Engineer: The target is a transcriptional regulatory protein from Actinomycetes, possibly just one domain of it: MLNAIESKVELIRWPVDAARRAACRDQGVMRLLVLEAGVEAPVCTDVREDWVRTPVSRSDLRARIDALRVKGSADFLPTVDPNGVLRYRRMSVVLSPTETDLVNRLAESFSHVVPREVLLEALSRTSQPSRNALDLHIMRIRRRVKPLDLALRTVWGRGYVMESADAAS

The starting binder is: SLPLLPKKHRRAVRKLIAEGASFNVILVQIQLLIIEYEQSGGELEEDEDDEDEEDATQAEFEAEVQNSPDFTQEEVNAIKAEVRGIQ

Computed backbone of the complex, before any changes:
Amino acid sequence: MLNAIESKVELIRWPVDAARRAACRDQGVMRLLVLEAGVEAPVCTDVREDWVRTPVSRSDLRARIDALRVKGSADFLPTVDPNGVLRYRRMSVVLSPTETDLVNRLAESFSHVVPREVLLEALSRTSQPSRNALDLHIMRIRRRVKPLDLALRTVWGRGYVMESADAAS
Amino acid sequence: SLPLLPKKHRRAVRKLIAEGASFNVILVQIQLLIIEYEQSGGELEEDEDDEDEEDATQAEFEAEVQNSPDFTQEEVNAIKAEVRGIQ
């Protein structure tokens, strides 16, 4: 089951609900600004934001929603840049070099189990790996990514999976 | 009977009516909710905050729309048709 906030397009009356527009932007929520006649159209630089002017046909509205969902889906996966910055939706966190190596493996297989041995192999590049060292790094990563609404779930006997916090429950 | 707009969706429309939103805005809200319902395969998704609010029945919702001083009868009829899935 997907996160209802991520799958839902919020209706924002523009400009009456300007504060709600800002809140949705900060939360990465897809939204559609609804303009009445005479209102100057805003600039929507966020791929998760678009506008329509009333009246609008159901056909045109659906086309806008579909386009919004296509453009927004590119931010549905976590990414790690060369500087060790993990980004998910509209949030980011800086990772250590060791955390970056592990998270690269987890993010490459987002929502799928990464075997413990694969993660131990990633650790071997910097030090002699051990299960205790991996468990400590996993604990730290789990805490680090939680504010981004990412969960790092243990799959007993197998390994670990990085997934959205809503999918983890 | 015909499919009806889910309870959570009726609540969202009622909030816009209470806030004095125009007919055109309310119609867009109804259409948006229908589109999202169709795209989810008919599965109702709820925010965690919904459990505290009392839902109006479909009949109570339509009566509220009918009795609103802000809409013409033509507009009331259009809203009812959208909610009932006739358009």
């Amino acid at each position: 089951m997907l996160n209802a906030i991520e799958s839902k397009v919020e209706l924002i009356r523009w400009p009456v609900d300007a504060a709600r527009r800002a809140a949705c932007r900060d939360q990465g929520v897809m939204r559609l600004l609804v303009l009445e006649a005479g209102v100057e159209a805003p600039v929507c630089t966020d791929v998760r934001e678009d506008w329509v002017r009333t009246p609008v046909s159901r056909s045109d509205l659906r086309a806008r929603i579909d386009a919004l969902r296509v453009k927004g889906s590119a931010d549905f996966l976590p990414t790690v840049d060369p500087n060790g910055v993990l980004r998910y939706r509209r949030m980011s966190v800086v990772l250590s070099p060791t955390e970056t190596d592990l998270v690269n493996r987890l993010a490459e297989s987002f929502s799928h189990v990464v075997p413990r041995e694969v993660l131990l192999e990633a650790l071997s590049r910097t030090s002699q790996p051990s299960r205790n060292a991996l468990d400590l790094h996993i604990m730290r990563i789990r805490r680090r990514v939680k504010p981004l609404d990412l969960a790092l779930r243990t799959v007993w006997g197998r390994g670990y999976v990085m997934e959205s916090a809503d999918a983890a429950s | 009977s015909l499919p009806l707009l889910p309870k959570k969706h009726r609540r969202a429309v009622r909030k816009l009516i209470a806030e004095g939103a125009s007919f055109n805005v309310i119609l867009v809200q109804i259409q948006l909710l229908i589109i999202e319902y169709e795209q989810s395969g008919g599965e109702l998704e709820e925010d965690e905050d919904d459990e505290d609010e009392e839902d109006a029945t479909q009949a109570e919702f339509e009566a509220e729309v009918q009795n609103s001083p802000d809409f013409t009868q033509e507009e009331v009829n259009a809203i009812k048709a959208e909610v009932r899935g006739i358009q």

Where do they meet?

Analyst: The binder's second helix lies across the target's Val9, Leu11, Leu61 and Ile65, a hydrophobic patch bordered by Arg13, Arg58, Arg62 and Arg69. All structures and outcomes here are computed, not measured in the lab.

Engineer: Each round builds on the best design so far, the template. Tell me if V25D+Q29D compromises binding.

Analyst: Yes, predicted binding is severely compromised. In the template, Val25 rests against the target's Arg13 and Glu36, and Gln29 against its Leu11. The variant cannot be placed reliably, perhaps because both carboxylates would have to shed water at the interface.

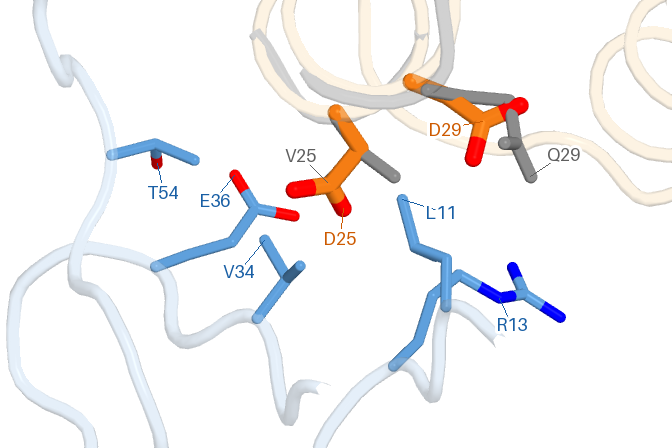
V25D+Q29D laid onto the template's pose, with old side chains gray, new ones orange and target residues, including Leu11, Arg13 and Glu36, blue. In every panel, a dashed line is a polar contact in that particular model; the text goes by what most predictions agree on, which may be fewer bonds.

Engineer: Predict the outcome of N24V+E46K on complex formation.

Analyst: It is predicted to be disfavoured. Val24 touches the target's Thr54 as Asn24 did, and position 46 makes no lasting contact either way. Binder Ala21 gains target Arg13, but binder Ser22 and Val25 lose target Glu36, and binder Val28 loses target Leu61. Neither substitution can be blamed alone.

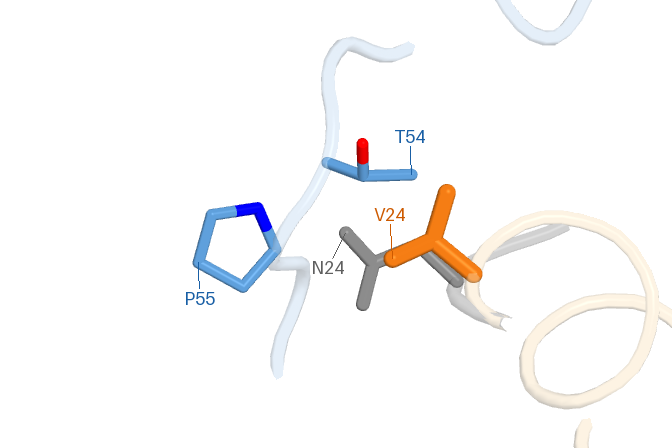
N24V beside the target's Thr54 and Pro55.

Engineer: Should G85S be avoided?

Analyst: Not necessarily; it's predicted to be neutral. Serine adds a hydrogen bond to the target's Arg58 that glycine lacked, without evident benefit. The template stays.

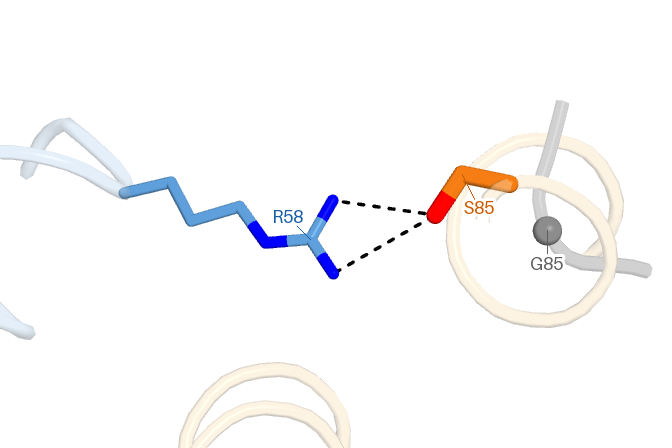
G85S with the target's Arg58.

Engineer: Describe how the N24I variant binds compared with the template.

Analyst: More weakly, as modelled. Asn24 sat against the target's Thr54, whereas the variant's placement is uncertain. Valine here also featured in a loss, so this spot may dislike branched hydrophobic side chains.

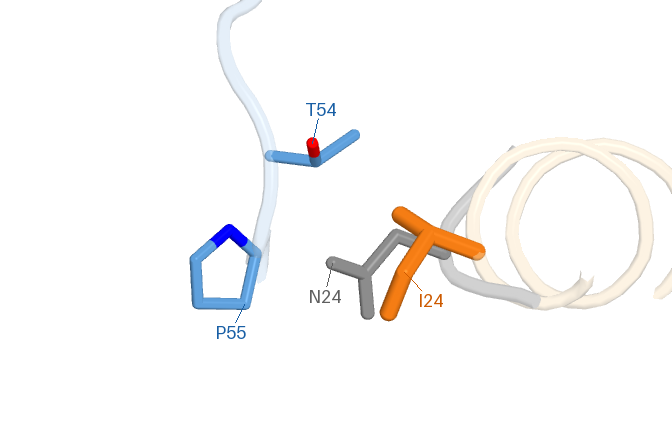
N24I near the target's Thr54 and Pro55.

Engineer: Tell me if V28A+Q87E compromises binding.

Analyst: No, predicted binding is intact but no better, so neither is kept. Ala28 only grazes the target's Leu11 and Leu61, which valine covered, and position 87 loses its faint touch on target Arg58. Binder Leu32 loses target Val9, while binder Ile35 and Glu38 gain Arg58 and binder Asn24 gains Pro55, possibly compensating.

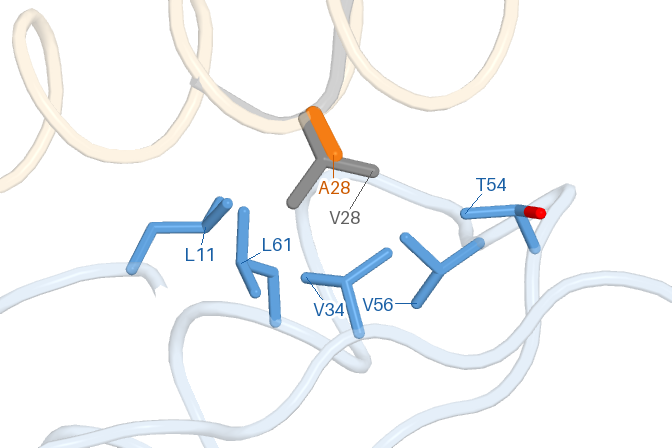
V28A among target residues including Leu11, Val56 and Leu61.

Engineer: Predict the outcome of E45Q.

Analyst: It is predicted to leave complex formation unaffected. Neither side chain at this loop position holds on to the target, and the template stays.

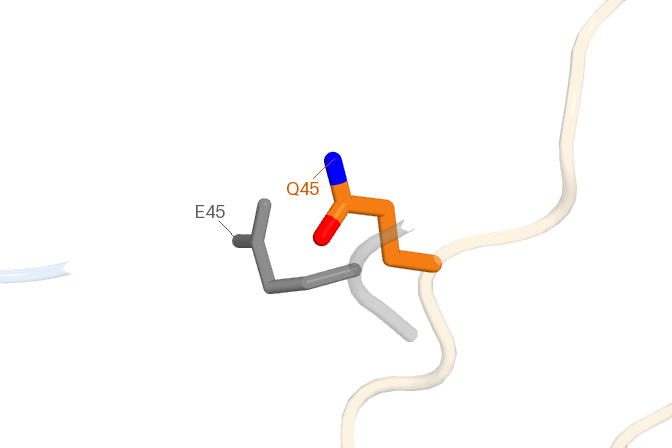
E45Q, with the old binder laid onto the new pose and no target residue close enough to draw.

Engineer: Should Q29D alone be avoided?

Analyst: Yes, predicted binding drops. Asp29 still meets the target's Leu11, but binder Leu32 loses target Val9. A short, charged side chain probably suits a leucine neighbour poorly. The larger loss with V25D+Q29D suggests that Asp25 adds harm of its own.

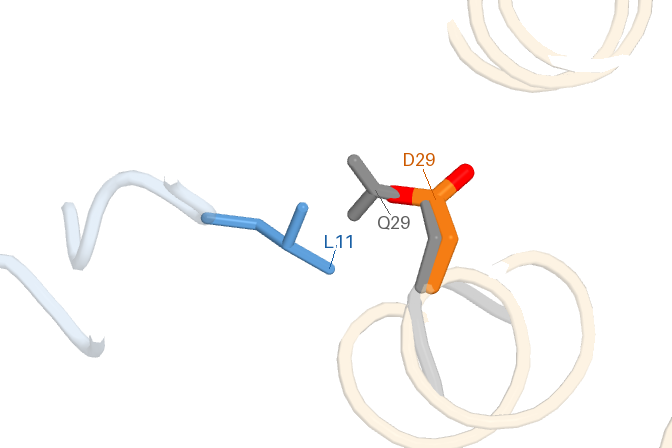
Q29D beside the target's Leu11.

Engineer: Describe how the L32K variant binds.

Analyst: It is expected to bind more weakly than the template. Leu32 nestles among the target's Val9, Leu11 and Ile65. Lysine keeps the latter two and hydrogen-bonds to Val9's backbone, while binder Ile35 gains target Arg58. That apparently fails to repay putting a charge in the hydrophobic patch.

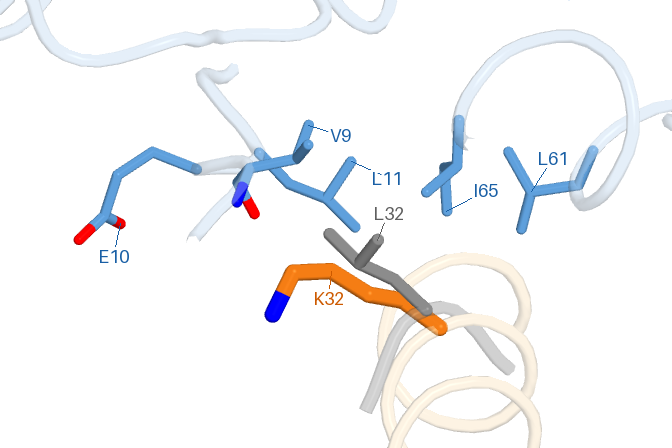
L32K among target residues including Val9, Leu11 and Ile65.

Engineer: Tell me if E36L+E74A compromises binding.

Analyst: It doesn't; it strengthens predicted binding and becomes the template. The binder's Glu36 touched target Val9, hydrogen-bonded to its backbone and formed a salt bridge with target Arg69. Leucine gives up the polar bonds and lies against both residues, plausibly extending the hydrophobic contact. Position 74 has no persistent contact before or after, but neither substitution is tested alone.

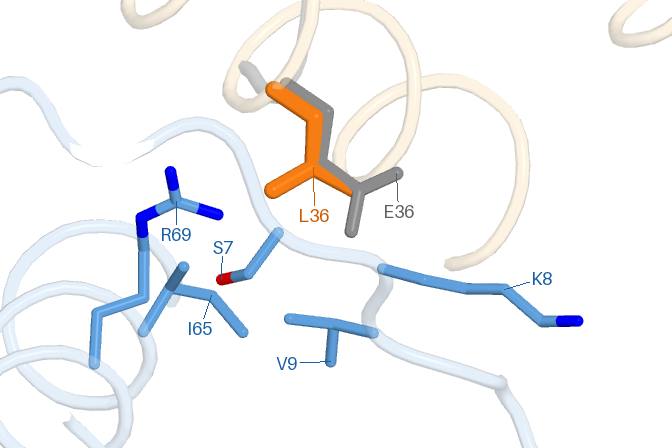
E36L with target residues including Val9, Ile65 and Arg69.

Engineer: Predict the outcome of K80I.

Analyst: Complex formation is predicted to be unchanged. Neither lysine nor isoleucine engages the target, and Lys80 stays.

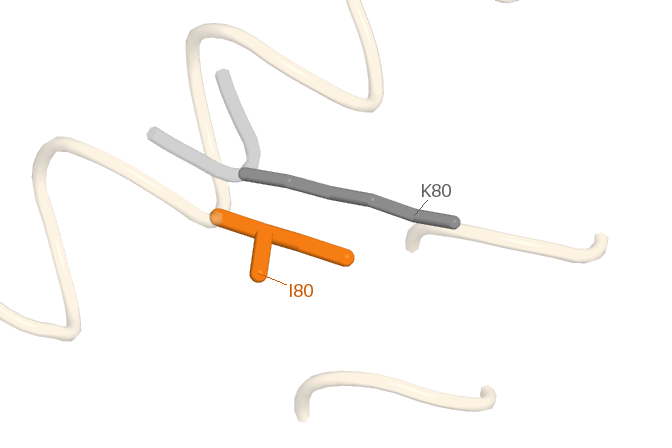
K80I, with no target residue near enough to draw.

Engineer: Should H9L be avoided?

Analyst: No, it boosts predicted binding and joins the template. Neither residue at this first-helix position contacts the target steadily. Elsewhere, binder Ala21 replaces Leu16 against target Arg13, binder Val28 gains target Val34, and binder Val25 loses target Glu36. The effect may be indirect, through how the helices settle.

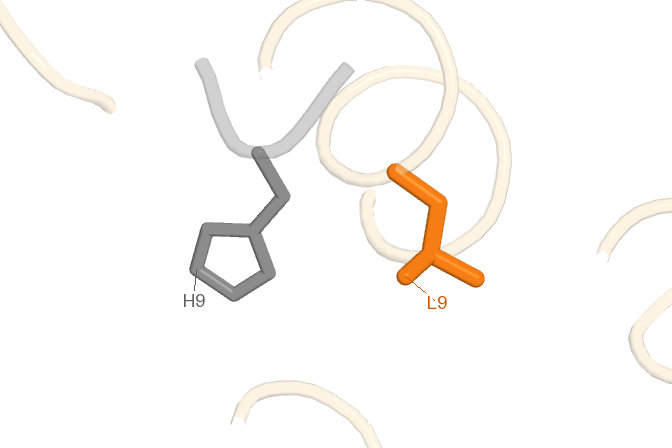
H9L, with the old binder laid onto the new pose and no target residue within drawing range.

Engineer: Describe how the S22R+I34E variant binds.

Analyst: About as the template does, by prediction, so it isn't kept. Arg22 forfeits serine's hydrogen bond to the target's Glu36, while Glu34 turns a glancing contact with target Arg58 into a salt bridge. The effects may cancel, or both may be small.

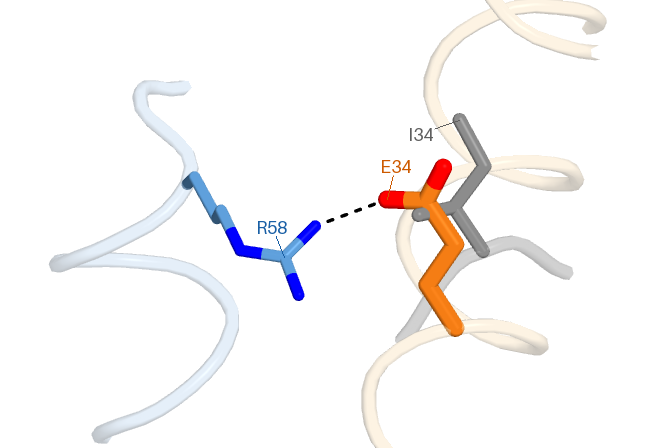
I34E with the target's Arg58.

Engineer: Tell me if V25L compromises binding.

Analyst: Yes, predicted binding is compromised. Leucine keeps valine's contact with the target's Arg13 and reaches its Val34, but binder Ala21 loses Arg13. The extra bulk may nudge that loop away.

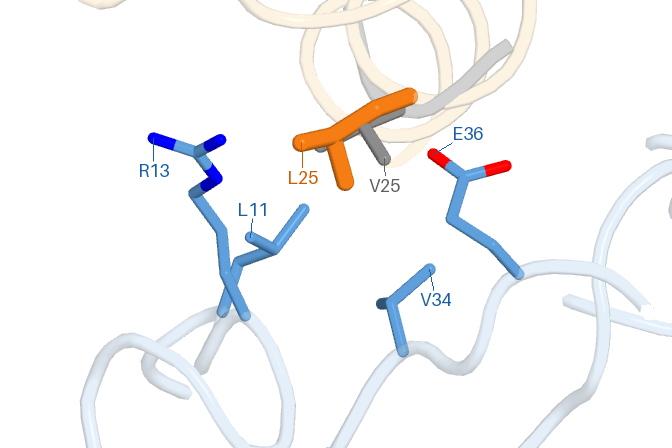
V25L among the target's Leu11, Arg13, Val34 and Glu36.

Engineer: Predict the outcome of P3K.

Analyst: Complex formation is predicted to be favoured, and this becomes the template. Neither proline nor lysine stays in touch with the target. Binder Val25 regains target Glu36 and binder Val28 loses target Val34, which hardly explains the gain.

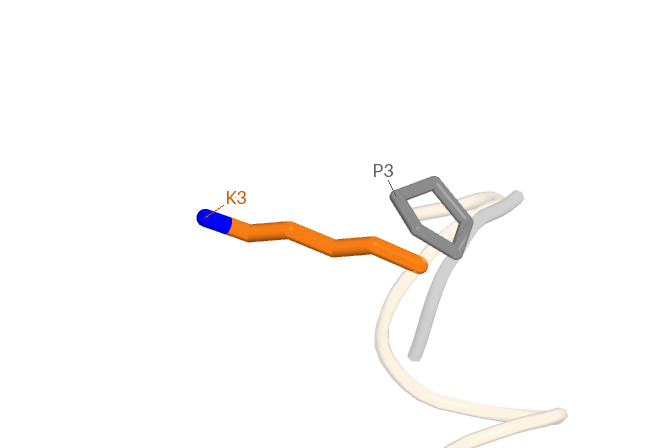
P3K, with no target residue close enough to draw.

Engineer: Should E19Y+E45Y be avoided?

Analyst: Yes, predicted binding drops sharply. Glu19 formed a salt bridge with the target's Arg13, despite lying near its like-charged Asp17; Tyr19 merely brushes target Arg20. Tyr45 meets target Met1, where glutamate skimmed Asn3 and Ala4. Binder Gln31 gains a hydrogen bond to target Arg58, but binder Ala21 and Ser22 lose target Arg13 and Glu36, respectively. The broken salt bridge is a likely cause, though neither substitution is isolated.

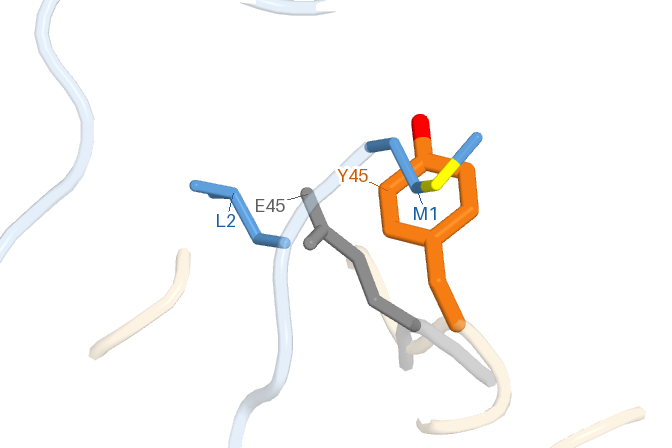
E45Y near the target's Met1 and Leu2, with the old binder laid onto the new pose.

Engineer: Which design comes out best?

Analyst: The one carrying P3K+H9L+E36L+E74A, with a confidently modelled interface and far better predicted binding than the start: SLKLLPKKLRRAVRKLIAEGASFNVILVQIQLLIILYEQSGGELEEDEDDEDEEDATQAEFEAEVQNSPDFTQAEVNAIKAEVRGIQ

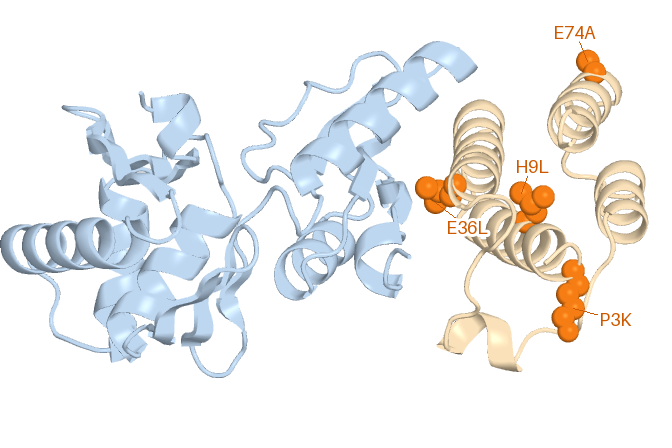
The final complex, target pale blue and binder pale orange, with side chains that differ from the start as orange spheres.

Engineer: What does this target want from a binder?

Analyst: The predictions favour a hydrophobic helix face. The binder's Val28, Leu32, Ile35 and Leu36 cover the target's Val9, Leu11, Leu61 and Ile65, although position 28 seems to tolerate alanine. At the edge, they favour compact Val25, uncharged Gln29 and polar Asn24.

Around that face, the best model pairs binder Glu19 with target Arg13, Glu38 with Arg58 and Arg62, and Glu82 with Arg58. Binder Gln39 hydrogen-bonds to target Asp66 and Arg69, and binder Ser22 to target Glu36. Several of these are never varied, and extra bonds to Arg58 bring no evident gain. Away from the interface, Lys3 and Leu9 help for unclear reasons.

The predictions argue against aspartate at 29, especially with another at 25, and against lysine at 32, leucine at 25, branched hydrophobics at 24, and tyrosines at 19 and 45 together.